Q: The target is a bacterial SCP2 domain-containing protein, and the surface in question is a largely hydrophobic patch toward its C-terminal end. How does the starting nanobody cover it?

Target sequence: MTPDVIDTLITELGKSFKKGVFSAQATFYFQMGSHGATATVDGESSAFERGKTVESPDCTCQTSEEMFRKIWFEGYRPGLLDFIGGKIKTNNPLMLQQFLQAFGK

Starting nanobody: QVQLQESGGGTVQPGGSLKLSCSAAPEYISSIFFMGWFRQAPGQEREFVAGIIWDSGKTYYADSVKGRFTISRDNAMNAVYLQMNSVKAEDTAVYYCAALLKENRYNPGFEKLYWGQGTQVTVSS

Co-folded model of the target and the binder:
Amino acid sequence: MTPDVIDTLITELGKSFKKGVFSAQATFYFQMGSHGATATVDGESSAFERGKTVESPDCTCQTSEEMFRKIWFEGYRPGLLDFIGGKIKTNNPLMLQQFLQAFGK
Amino acid sequence: QVQLQESGGGTVQPGGSLKLSCSAAPEYISSIFFMGWFRQAPGQEREFVAGIIWDSGKTYYADSVKGRFTISRDNAMNAVYLQMNSVKAEDTAVYYCAALLKENRYNPGFEKLYWGQGTQVTVSS
């Protein structure tokens, strides 16, 4: 068994989503090394799809697969240095933090 | 931009000490949120070394330099200093001063940094 990062993430999303963190629909595109995934969330639900399935996501995030695994599976909380050091690239750091909050991270 | 001027680079023996300086032009005295140092060894990507949040004085260090390097600031001179002690061969690199302005404190990113020209530090026995 060697589930890829996307398959594992989809499993975790179904377990962790906190209702009410988002008040309206928001879309996210995550690029994790060679993998890409789109998340769509609102106040009640979340959905996660492989690849870029939304033309203009509200938030984009680019990390290495290893950085993403650290955040989601190892309890690493990203900080200022991850952004200014280039390990996490995003057009909306505040929305990214809200996404993490919605999934208990 | 922000004009950053670095100084203090040179050759130092393993175990020795060296102090790097970087200043921003005076018109940016009130605009700086973060100032610090990155380094780039041949064949490597530029990596974070040490930095300081201007208003709070909070410091950050890469694990590889923690306990050996000390960052400090001079608010009046709009400057930061990197005291490098117990230097090792792996510290050999071009050291770049970097600054992030207050306008980007809520939207930080590597591409938002302003850079100095770099100063060479060579650790040789």

A: Target L80, L81, F83, I84 and G85 lie in a helix, with G86 in the following loop and P93 in another helix. The binder's CDR1 puts F33 on target L80 and F34 on I84. Its CDR2 residue Y60 and framework F48 meet target L81, while framework F38 covers G85. CDR3 contributes N107, P108, F110 and L113. Numbering runs sequentially along each chain and follows no antibody scheme.

Every structure and binding outcome here comes from prediction, with nothing measured. Each trial is compared with the parent sequence, meaning the best design so far.

Q: What does K112Y do in CDR3?

A: Predicted affinity is essentially unchanged, so the parent sequence stays. Neither lysine nor tyrosine holds a steady contact with the target. Nearby, binder L100 and P108 settle against target I84 while P108 leaves F83, with no net benefit.

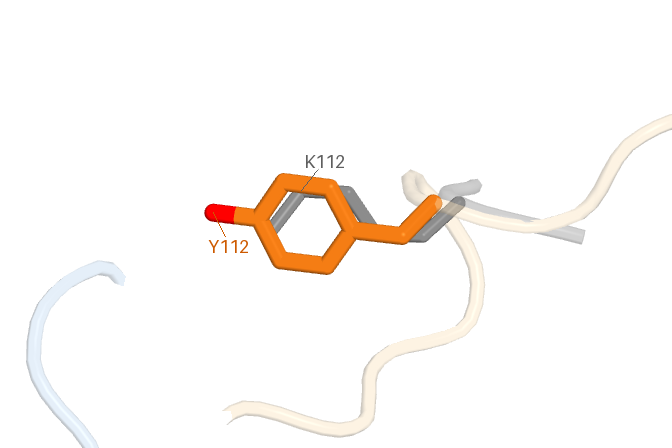
K112Y, with the old side chain gray and the new one orange; target residues, blue in these close-ups, are too distant to appear here. Throughout, dashed lines are the polar contacts of just the one model drawn; a bond that most other predictions lack is treated as absent in the text.

Q: And N107Q, in the same loop?

A: It is about level by the score and is not kept. The asparagine rests on target P93, whereas the longer glutamine only grazes G79 and L80. The whole binder sits differently, so this says little about glutamine's fit at the original site.

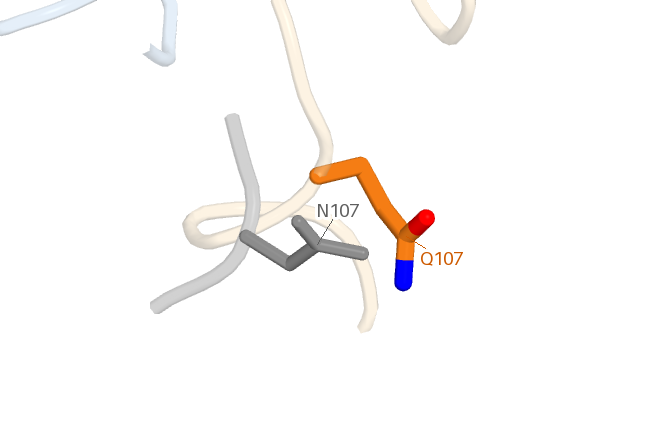
N107Q, with the old binder laid onto the new pose and no target residue near enough to draw.

Q: What happens with G109S/K112Y?

A: This CDR3 pair is predicted to strengthen binding and becomes the parent sequence. Binder G109 only brushes target F83 and I84, but serine hydrogen-bonds to the backbone of target T90 and lies against P93. Y112 now reaches P93 too. Binder N107, F110 and E111 gain target L94, K89 and T90 respectively, while L113 loses I84.

Since K112Y alone makes no difference, the serine appears necessary, perhaps anchoring the loop where the tyrosine can be useful. Serine alone is untested.

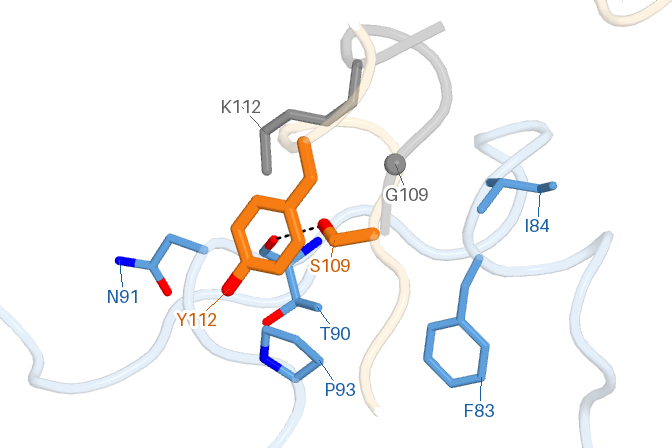
G109S/K112Y beside target F83, I84, T90, N91 and P93.

Q: How does P108D/Y112L fare?

A: Predicted affinity decreases sharply, and the pair is dropped. In the parent sequence, binder P108 sits on target L80 and F83, and Y112 on P93. The variant has no reliable placement. A charge facing hydrophobic residues is a plausible cause, but the loss of the aromatic ring may also matter.

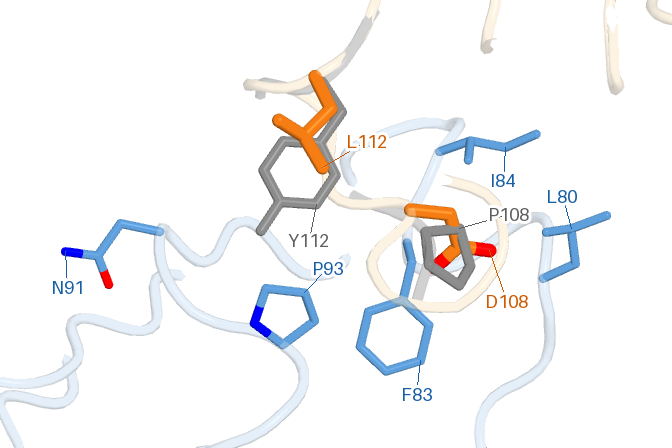
P108D/Y112L laid onto the earlier pose, near target L80, F83, I84, N91 and P93.

Q: What about Y60A/L100V, in CDR2 and CDR3?

A: It is far inferior by the score. Binder Y60 normally covers target L81, and L100 lightly touches I84. Both replacements are smaller and could leave gaps against the helix, although the model cannot place this variant confidently, and neither edit can be singled out.

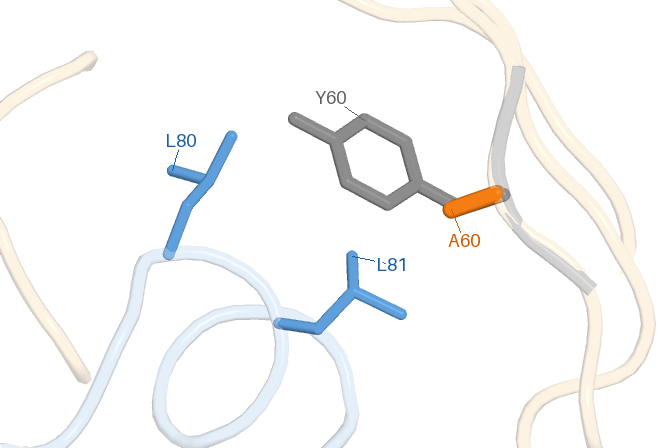
Y60A laid onto the earlier pose, with target L80 and L81.

Q: Next is F34V/I53Y, in CDR1 and CDR2.

A: The pair is predicted to weaken binding greatly. It removes the ring that binder F34 lays on target I84 and adds a bulky one at position 53, where isoleucine just reaches target L80. No dependable pose emerges. Lost packing, crowding or both could be responsible.

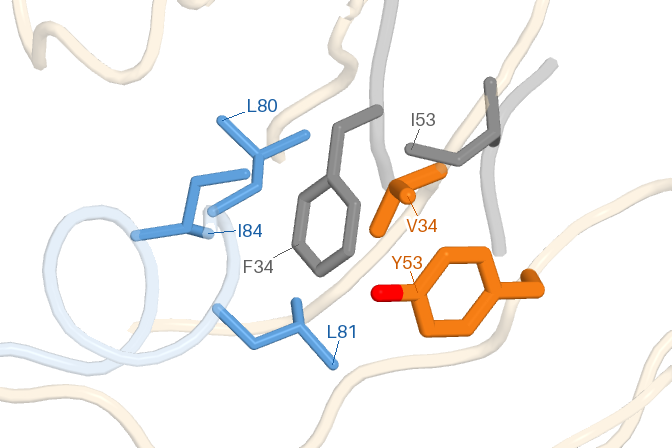
F34V/I53Y with target L80, L81 and I84.

Q: And F34R/I53F at those same positions?

A: Predicted affinity again decreases steeply, with no trustworthy pose. Arginine brings a charge to the binder position facing target I84, and phenylalanine adds bulk near target L80. Both pairs remove F34 and enlarge residue 53, so they cannot separate the two effects.

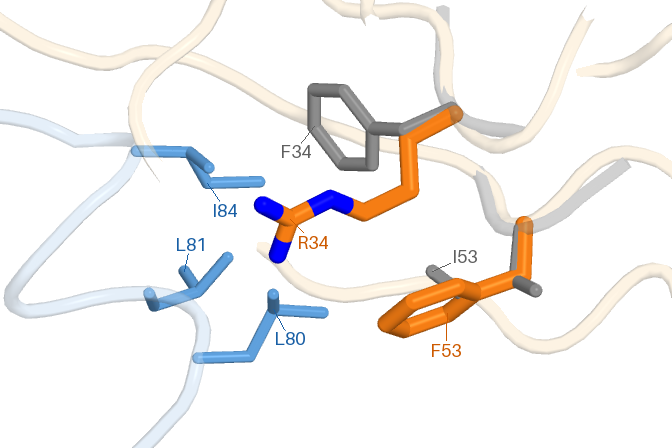
F34R/I53F laid onto the earlier pose, beside target L80, L81 and I84.

Q: What does L100Q do by itself?

A: This edit is much inferior by the score, and the binder's placement becomes uncertain. The leucine's light contact with target I84 hardly explains so large an effect. It may also support CDR3 or the surrounding hydrophobic cluster, a role that a polar amide would fill poorly.

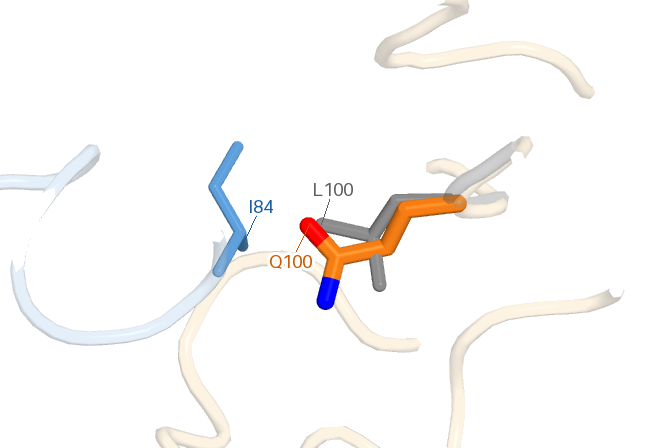
L100Q laid onto the earlier pose, next to target I84.

Q: And F34S alone?

A: It is predicted to weaken binding severely. Small, polar serine cannot supply the broad surface that phenylalanine presents to target I84, and no convincing complex is modelled. Replacing F34 is thus enough to cause a large loss, suggesting that the valine and arginine variants also suffer from the missing ring.

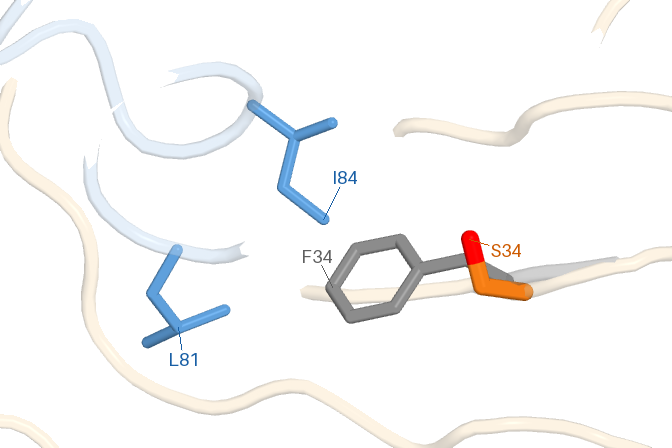
F34S laid onto the earlier pose, with target L81 and I84.

Q: How does Y60D/F110L compare?

A: Predicted affinity decreases, and the parent sequence stands. Binder Y60 covers target L81, while F110 spreads over target I84, G85, G86 and K89 and shares a backbone-to-backbone hydrogen bond with F83. Leucine could keep that bond in principle but offers less surface, and aspartate is a poor partner for L81. The variant's pose is too uncertain to tell which matters.

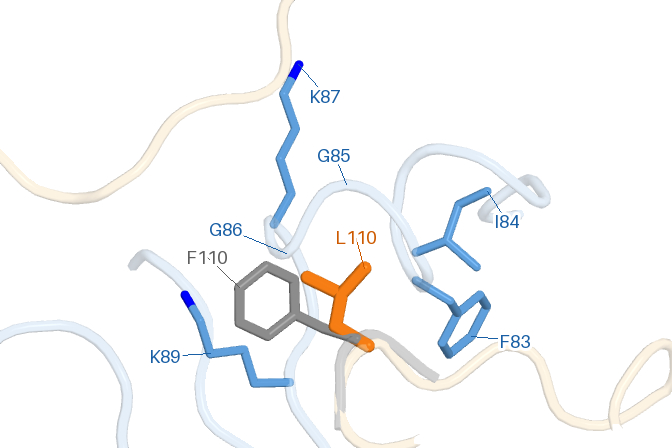
F110L laid onto the earlier pose, among target F83, I84, G85, G86, K87 and K89.

Q: What comes of N107Y?

A: It is superior by the score and is carried forward. In the parent sequence the asparagine lies against target L94 alone, whereas tyrosine spans P93, L94 and Q97. A broad ring with a polar tip plausibly suits this helix, where hydrophobic residues sit beside a glutamine. Elsewhere, binder F34 gains target L81 and L113 regains I84, while F110 loses G85 and E111 loses T90.

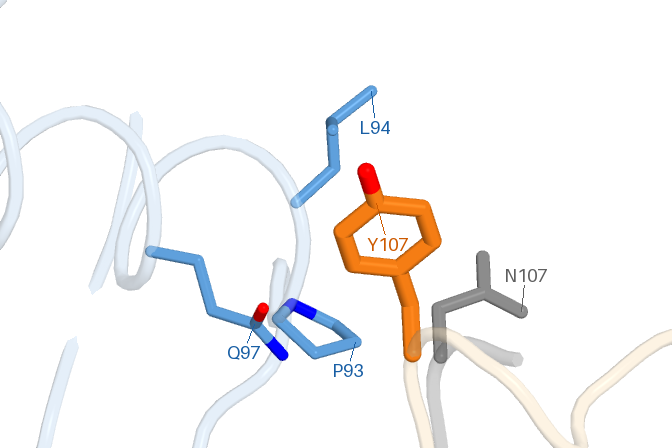
N107Y with target P93, L94 and Q97.

Q: From there, what does Y107T/L113Q do?

A: Predicted affinity decreases greatly, leaving no confident placement. Threonine is probably too short to cover target P93, L94 and Q97 as the tyrosine does, and glutamine puts a polar group where binder L113 meets target I84. Either change could contribute.

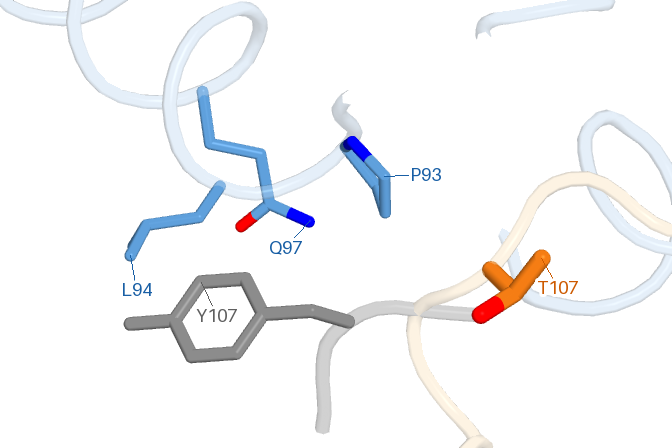
Y107T laid onto the earlier pose, facing target P93, L94 and Q97.

Q: What about P108I?

A: It is far inferior by the score. The proline nestles against target L80 and F83, and with isoleucine the model finds no reliable pose. Hydrophobicity alone therefore seems insufficient. Proline's compact ring and restricted backbone may set the turn of CDR3, which would also fit the earlier result with aspartate.

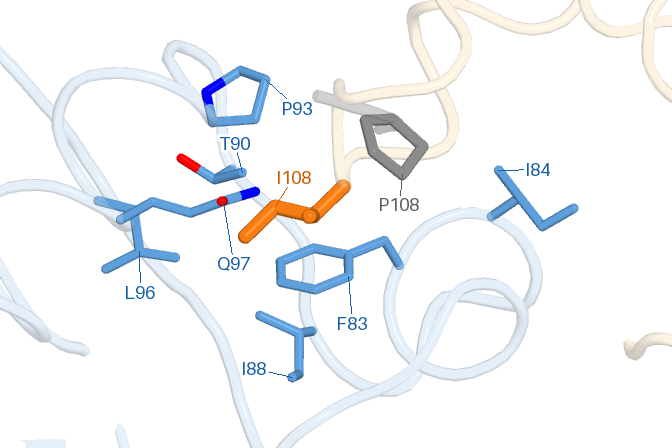
P108I laid onto the earlier pose, near target F83, I84, I88, T90, P93, L96 and Q97.

Q: And P108T/F110D?

A: The two together are predicted to weaken binding heavily. The binder gives up the proline on target L80 and F83, along with the phenylalanine that lies on target G86 and bonds through its backbone to F83. No credible pose remains. Losing proline may be enough, so the aspartate's share is unknown.

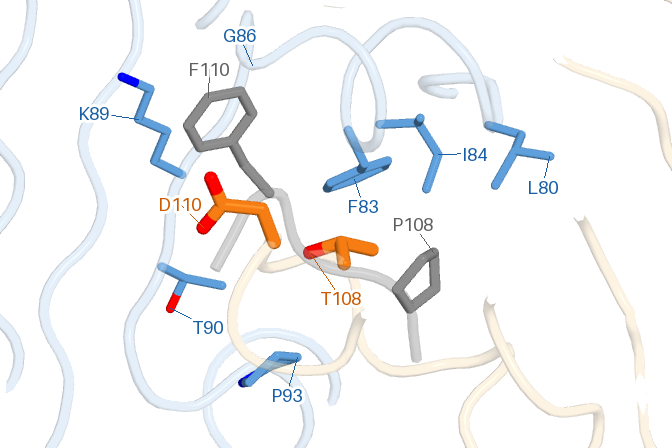
P108T/F110D with target L80, F83, I84, G86, K89, T90 and P93.

Q: What is the result of E111Y/Y112F?

A: Predicted affinity increases, making this the new parent sequence. Binder E111 touches target N91, while the tyrosine replacing it lies against K89 and T90, where a ring can pack along the lysine's carbon chain. F112 keeps the contact with target P93, suggesting that the hydroxyl is dispensable there. Binder P108 also gains target I84, and F34 loses L81. Neither edit is tested alone, so the credit belongs to the pair.

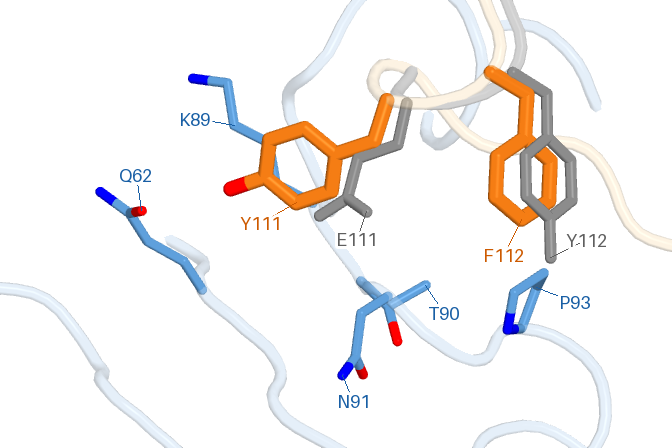
E111Y/Y112F beside target Q62, K89, T90, N91 and P93.

Q: How does F33Y/Y107R turn out?

A: It is markedly inferior by the score, and the binder moves to a different pose. Binder F33 rests on target L80, but Y33 has no steady partner. R107 only skims target R77, giving up the tyrosine's hold on P93, L94 and Q97. That loss could explain the result, though the added hydroxyl at position 33 may contribute.

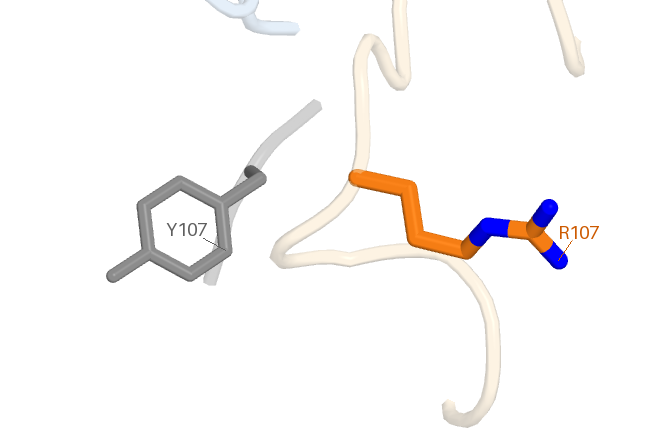
Y107R, with the old binder laid onto the new pose and no target residue close enough to show.

Q: And S109N/F112P?

A: This pair is predicted to weaken binding drastically, and its placement is unresolved. Binder S109 hydrogen-bonds to the target T90 backbone, and both it and F112 touch P93. Asparagine may be too large for the serine's position, while proline removes an aromatic ring and could distort the loop. Their effects cannot be separated.

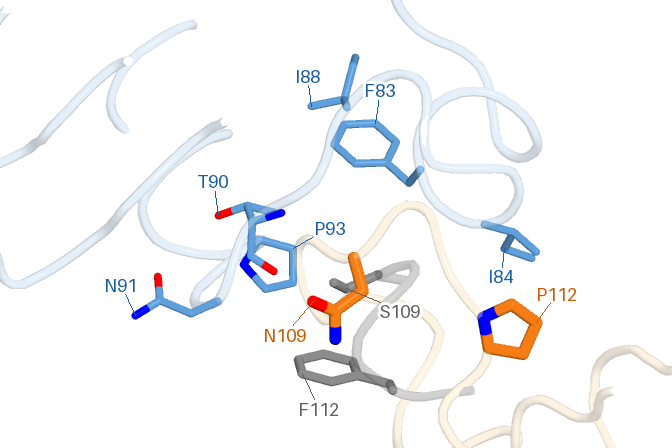
S109N/F112P laid onto the earlier pose, near target F83, I84, I88, T90, N91 and P93.

Q: Which design is best overall?

A: It is the one carrying N107Y/G109S/E111Y/K112F relative to the start, all in CDR3. It is far superior to the starting nanobody by the score, although its predicted interface is only moderately confident. That model also shows a salt bridge between binder framework E45 and target K89.

Final sequence: QVQLQESGGGTVQPGGSLKLSCSAAPEYISSIFFMGWFRQAPGQEREFVAGIIWDSGKTYYADSVKGRFTISRDNAMNAVYLQMNSVKAEDTAVYYCAALLKENRYYPSFYFLYWGQGTQVTVSS

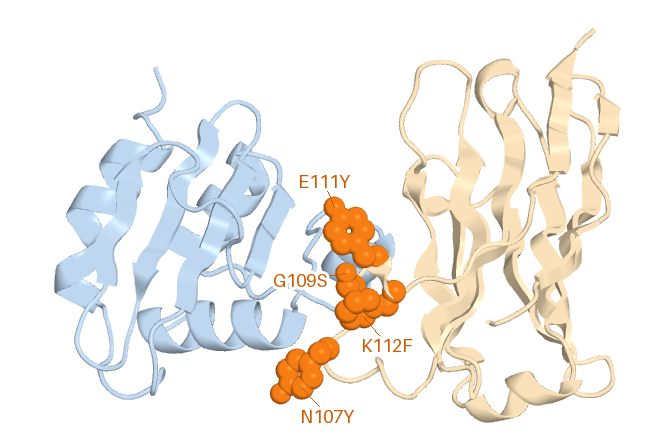
The whole final complex, with the target pale blue, the binder pale orange and side chains that differ from the start as orange spheres.

Q: So what does this target want from a binder?

A: The predictions favor hydrophobic cover over the target helix bearing L80, L81, F83 and I84. Single edits support keeping phenylalanine at binder position 34, leucine at 100 and proline at 108. Binder F33, Y60, F110 and L113 add to the interface, though they are changed only in pairs, and the contacts of framework F38, E45 and F48 are untested.

They also favor a CDR3 that extends over the neighboring target loop and helix. That means tyrosine at binder position 107 across target P93, L94 and Q97, a small hydrogen-bonding serine at 109 for the T90 backbone, and aromatic rings at 111 and 112 against K89, T90 and P93.

They argue against putting small, polar or charged side chains in the hydrophobic cluster around target I84, and against replacing binder P108, even with the hydrophobic isoleucine. With less certainty, they also discourage added bulk at binder position 53 and giving up the ring at 107.